# Swaps in a minibinder against a Mycobacteroides abscessus alpha/beta hydrolase fold protein

The target was an alpha/beta hydrolase fold protein from *Mycobacteroides abscessus*.

Target sequence: MTRWLLLRGLSREKRHREQFPQIREHTILAQTANNPDLDLDALARRWAQYLQSQRPSSAGVVRQIAAAVTFRMPRHIDTPLLILTALRDRIVSSSASHAIATRYGGPIAVHPTAGHDIPLDDGARIAEQVKQWIG

Starting binder: LPPGTRVTVESRIYPVRDDDGRFLAQVWRVRLERPDGSTISLPVLVPALGRNPRAADEQAARLRRLLQR

Folding the sequences together gives this model.
């Protein structure tokens, strides 16, 4: 039921054609980003423009999905793997990230306050974690 | 990072299976090339919503810039 109410709100705003992709991106960003210093309106405008100016063709989308489906995570990863997760992620539970870390044996970096989009919320901390890992 | 280190960040989105089922993950492949020619490659995995590829590339480019600081 909650997904229907969200979709219904997006449908109403579809009648303002210039604003629909921007409002959709803003709605997603409000759920995925927690950093109060982010200008979500500016981000939503920019990311919505990507969809309008470079809408992928149906054939392009199919090729992208096919590549994703045929590209499998190996049973064993021979290279180091760093997994990032956020405790305040409202989209994907951090338990999924922990399960992947257990399966492949890679370290997991847990961000205490970031949302789903950790690069937006605290990209500098990601860079620090990567630098410390590779030494 | 040591001076003269070259940083490349690429991103790709693909399905990942865990105990709760399947979801999309974004992998940023961070590649470092040192001045002596040695290389390090570190995949960084983040769960994803299947976002627009250009938005994912923008995030990858931002990480590259932060690493080069």

All structures and outcomes here came from computational prediction rather than measurement, and real binding may differ.

## Proline 43 to leucine

The first swap replaced Pro43, in the binder's fourth strand, which lay against target Pro80 and Leu81 and paired with the Leu82 backbone. Predicted binding was stronger, making this design the running best. Leucine touched target Thr79 and Leu81 and added a backbone hydrogen bond to Pro80. Its amide hydrogen, which proline lacks, probably extended the strand pairing.

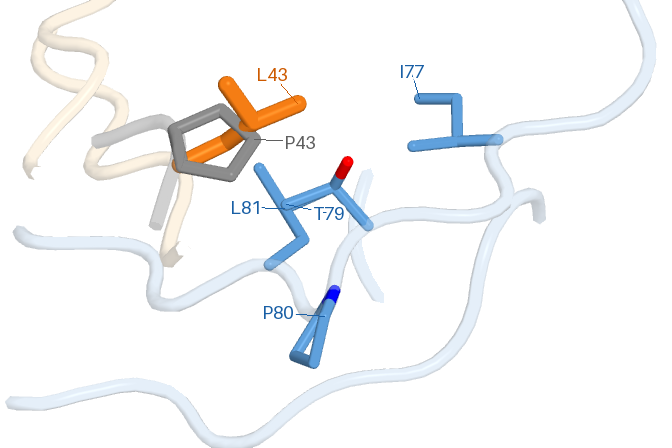
Proline 43 (old, gray) to leucine (new, orange), with target Thr79, Pro80 and Leu81 in blue. In every panel, a dashed line is a polar contact in that particular model; only those that persist from model to model count as bonds in the text.

## Leucine 42 to arginine, alanine 48 to serine

Binder Leu42 met target Pro80, Leu81, Leu82, Val130 and Trp133, while binder Ala48 hydrogen-bonded through its backbone to target His116. The swaps strengthened predicted binding, and both were carried forward. Arginine lay along target Pro80, Trp133 and Ile134, perhaps covering them with its hydrocarbon stem while leaving its charge exposed. Serine only grazed His116. Neither swap could be credited alone.

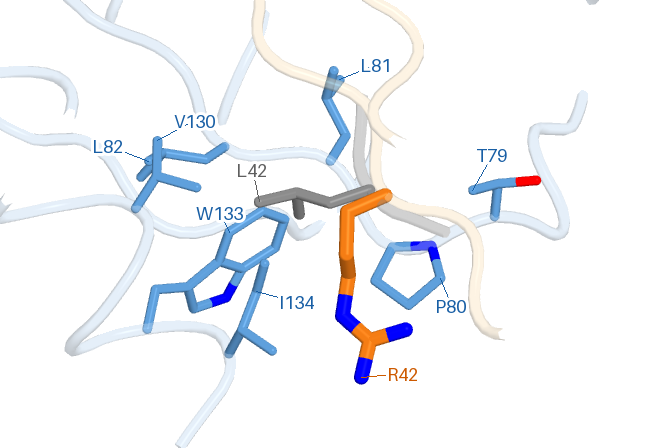
Leucine 42 to arginine, beside target Pro80, Trp133 and Ile134.

## Leucine 43 to histidine, leucine 45 to histidine

Binder Leu43 touched target Thr79 and Leu81, and binder Leu45 touched target Met73 and Ile83. This design had weaker predicted binding and was dropped. Both histidines preserved the strand pairing, suggesting that their polar rings suited this largely nonpolar surface less well.

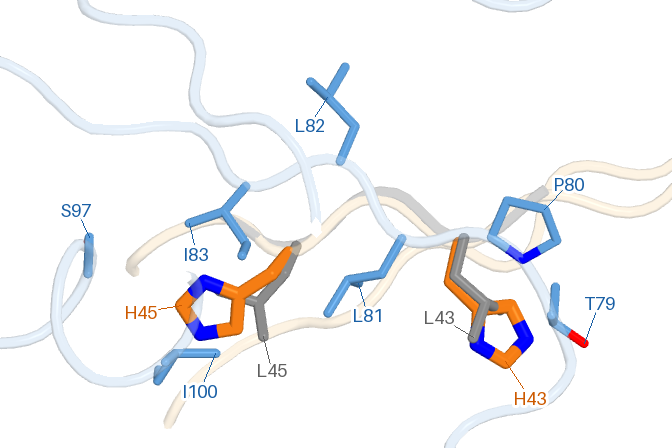
Leucines 43 and 45 to histidine, along target Leu81, Ile83 and Ile100.

## Arginine 22 to tryptophan, arginine 42 to aspartate

The binder's loop residue Arg22 sat near target Arg72, and its Arg42 covered target Pro80, Trp133 and Ile134. Predicted binding became far weaker, so the running best stood. Tryptophan reached target Phe71, but aspartate made little contact and the binder shifted. A short carboxylate probably could not cover the hydrophobic patch.

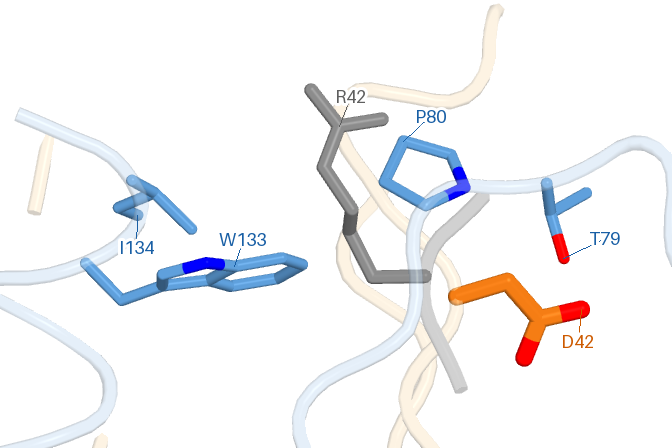
Arginine 42 to aspartate, near target Pro80, Trp133 and Ile134.

## Leucine 45 to tyrosine, glutamine 59 to valine

Binder Leu45 rested on target Met73 and Ile83, and Gln59, in the binder's helix, on target Pro119. The pair weakened predicted binding and was discarded. Tyrosine met target Ile83, Ser97 and Ile100, while valine met Trp47 and Pro119. These contacts did not readily explain the loss.

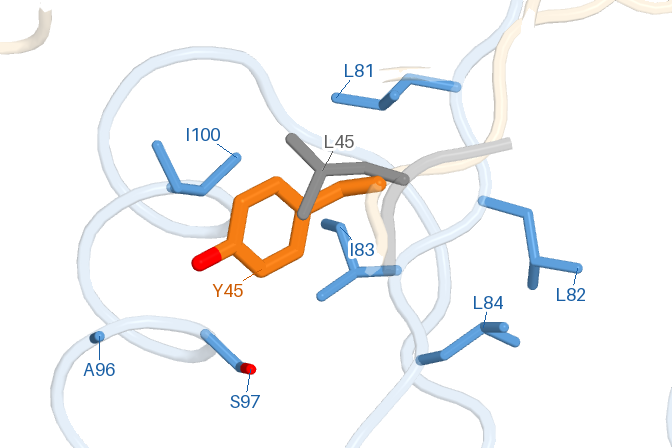
Leucine 45 to tyrosine, beside target Ile83, Ser97 and Ile100.

## Leucine 43 to methionine, valine 46 to arginine

In the binder's pairing strand, Leu43 contacted target Thr79 and Leu81, and Val46 contacted target Leu84. Predicted binding was essentially unchanged, and the running best stayed. Methionine reproduced leucine's contacts, while arginine formed a salt bridge with target Asp117. The cost of removing water from those charges may have offset any gain.

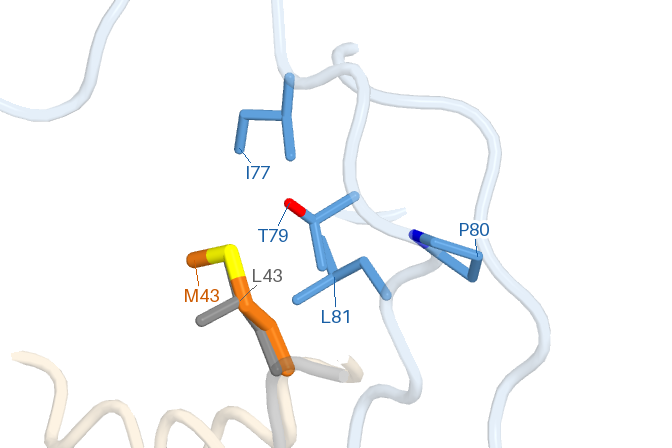
Leucine 43 to methionine, beside target Thr79 and Leu81.

## Glutamate 58 to serine, arginine 62 to phenylalanine

Binder Glu58 formed a salt bridge with target Arg46 and a hydrogen bond with Tyr50; binder Arg62 hydrogen-bonded to the target's Pro119 backbone. Far weaker predicted binding ruled this design out. Serine held no lasting contact, and phenylalanine merely leaned on target Gly123. Losing the helix's polar anchors was the likely cause.

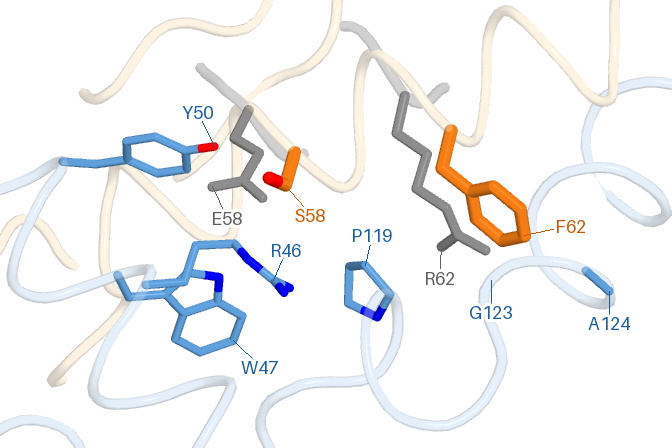
Glutamate 58 to serine and arginine 62 to phenylalanine, with target Arg46, Tyr50, Pro119 and Gly123.

## Glutamine 59 to tryptophan, leucine 66 to phenylalanine

Binder Gln59 touched target Pro119, while binder Leu66 touched target Gly123 and Ala127. Predicted binding weakened, and neither swap was kept. Tryptophan spread onto target Ile126 and Ala127, and phenylalanine toward Glu128 and Lys131. The rings may have crowded this target helix, whose Ile126 lost contact with binder Trp28.

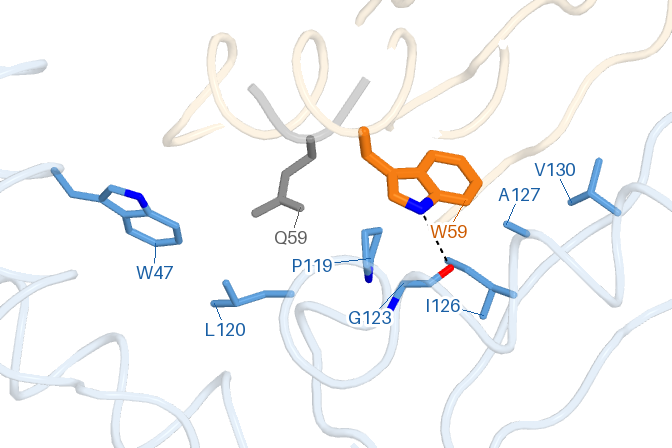
Glutamine 59 to tryptophan, among target Pro119, Ile126 and Ala127.

## Tyrosine 14 to isoleucine, arginine 51 to glutamate

Binder Tyr14 lay on target Phe71 and Met73. Arg51, in a binder loop, bridged to target Glu25 and touched Ile28, close to Arg24. The design was set aside with weaker predicted binding. Isoleucine retained only Phe71, and glutamate paired with target Arg3 instead, apparently too little to replace the lost contacts.

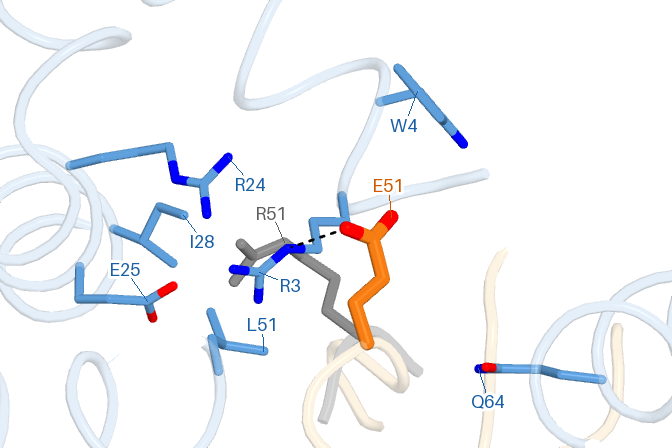
Arginine 51 to glutamate, with target Arg3, Arg24, Glu25 and Ile28.

## Arginine 29 to tyrosine, leucine 49 to phenylalanine

Binder Arg29 scarcely reached target Thr79, and binder Leu49 rested on target His116. Predicted binding came out weaker, leaving the running best in place. Tyrosine found no consistent partner, while phenylalanine kept His116 and added target Ile28. The contacts offered no clear explanation.

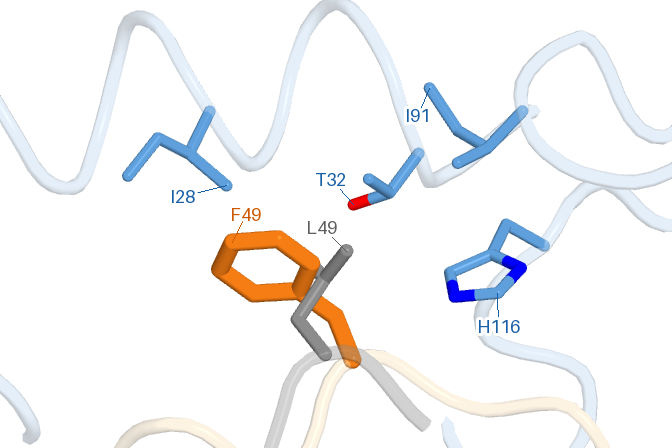
Leucine 49 to phenylalanine, near target Ile28 and His116.

## Leucine 1 to arginine, leucine 63 to aspartate

The binder's Leu1 and Leu63 touched target Lys131 and Ala127, respectively. These swaps made predicted binding far weaker and were rejected. Arginine brought a like charge near Lys131, and aspartate only brushed target Pro119 and Gly123. Repulsion and lost hydrophobic packing could both have contributed.

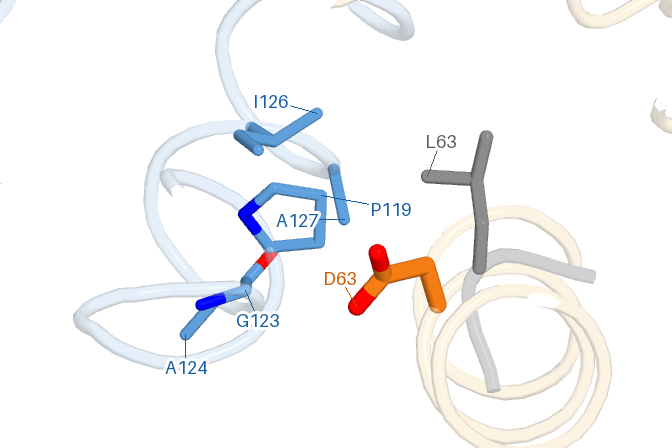
Leucine 63 to aspartate, near target Pro119, Gly123 and Ala127.

## Arginine 42 to proline, asparagine 52 to proline

Binder Arg42 covered target Pro80, Trp133 and Ile134; binder Asn52 hydrogen-bonded to the target's Trp47 backbone and touched its Leu51. With two prolines, predicted binding was far weaker, and neither was retained. The Pro80 contact and the hydrogen bond disappeared. Proline's rigid backbone may also have strained the pairing strand.

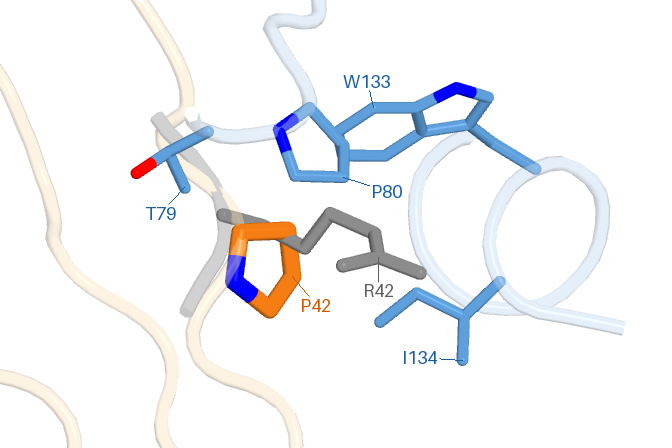
Arginine 42 to proline, beside target Pro80, Trp133 and Ile134.

## Arginine 22 to glutamine, leucine 66 to histidine

Binder Arg22 lay near target Arg72, and binder Leu66 against target Gly123 and Ala127. The result was weaker predicted binding, so the running best held. Glutamine made only glancing contacts, while histidine met target Ala124 and Ala127. Like phenylalanine, it lost Gly123, hinting that rings fitted poorly here.

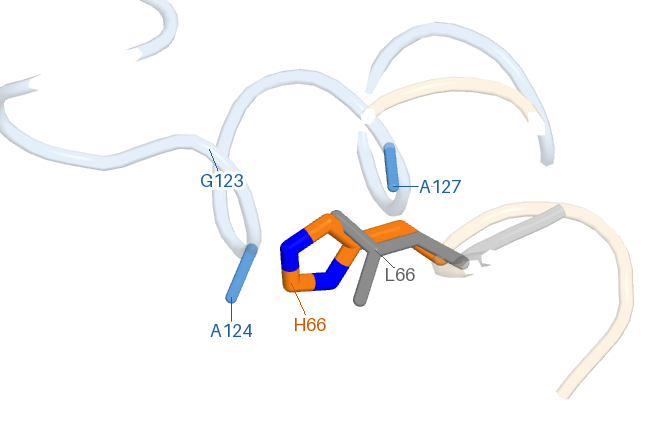
Leucine 66 to histidine, facing target Gly123, Ala124 and Ala127.

## Phenylalanine 23 to isoleucine, leucine 66 to arginine

Binder Phe23 touched target Val92, Ala96 and Ile100, and binder Leu66 touched target Gly123 and Ala127. Predicted binding grew stronger, and this design became the running best. Isoleucine had no stable contact, but arginine kept both partners and added target Ala124, while binder Asp20 gained a salt bridge to target Arg63. Arginine's flexible reach, a rearranged binder loop, or both may have helped.

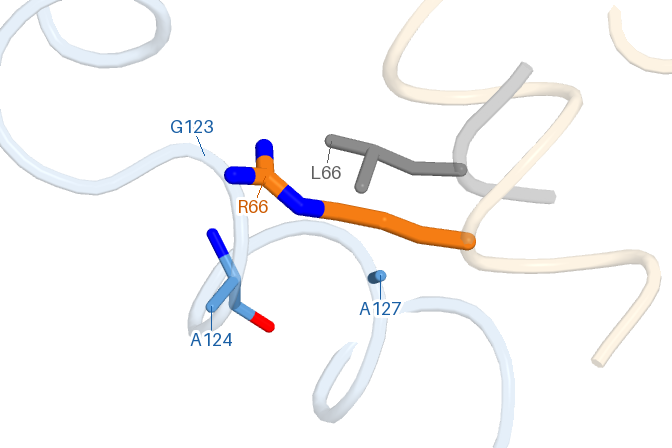
Leucine 66 to arginine, facing target Gly123, Ala124 and Ala127.

## Asparagine 52 to proline

Binder Asn52 nestled against target Trp47, Tyr50 and Leu51, hydrogen-bonding to the Trp47 backbone. On its own, this swap weakened predicted binding and was dropped. Proline still touched Trp47 and Leu51 but could not donate the hydrogen bond, which probably accounted for the decline.

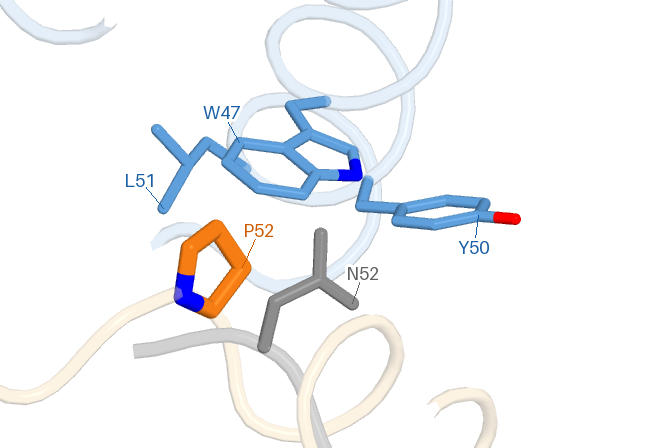
Asparagine 52 to proline, beside target Trp47, Tyr50 and Leu51.

## Arginine 51 to lysine

Binder Arg51 paired with target Glu25 and lay on Ile28. Predicted binding was weaker with lysine, so arginine stayed. Lysine lost both contacts and only skimmed target Leu51. Positive charge alone seemed insufficient without arginine's longer reach and broader hydrogen-bonding head.

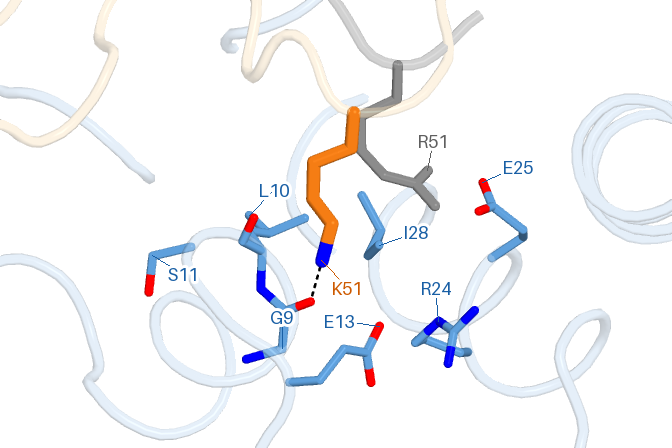
Arginine 51 to lysine, with target Arg24, Glu25 and Ile28.

## Arginine 17 to aspartate, leucine 49 to arginine

Binder Arg17 shared a backbone hydrogen bond with target Arg72, while binder Leu49 sat among target Thr32, Val62 and His116. This design showed far weaker predicted binding and was discarded. Aspartate formed a salt bridge with target Arg72, and arginine with target Glu25, but these apparently could not repay the lost backbone bond and packing.

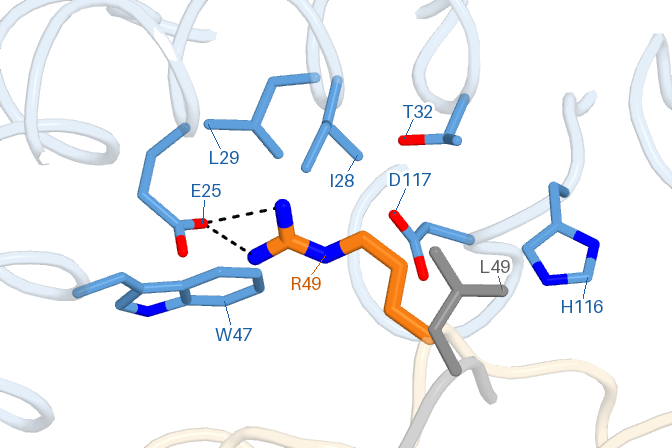
Leucine 49 to arginine, with target Glu25, Thr32 and His116.

## The final design and what the predictions favored

The best design overall combined proline 43 to leucine, leucine 42 to arginine, alanine 48 to serine, phenylalanine 23 to isoleucine and leucine 66 to arginine. Its predicted binding was far stronger than the starting binder's.

Final binder: LPPGTRVTVESRIYPVRDDDGRILAQVWRVRLERPDGSTISRLVLVPSLGRNPRAADEQAARLRRRLQR

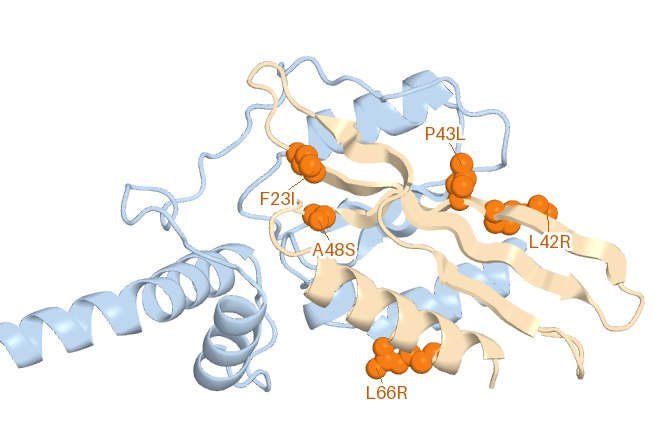
The final complex, with the target pale blue, the binder pale orange and the changed side chains as orange spheres.

The predictions favored a binder strand paired with the target backbone from Pro80 to Leu84, carrying arginine at 42 and nonpolar leucines at 43 and 45. In the following binder loop, they favored leucine at 49, arginine at 51 for target Glu25, and asparagine at 52 for the target's Trp47 backbone. The binder's helix fared best with polar anchors at Glu58 and Arg62, hydrophobic leucine at 63 and flexible arginine at 66.

Designs fared worse with proline at binder positions 42, 43 or 52, aspartate at 42 or 63, rings at 45, 49, 59 or 66, or lysine or glutamate at 51, although most of these preferences came from paired swaps. Overall, the predictions favored preserving backbone hydrogen bonds and hydrophobic packing over trading them for new salt bridges.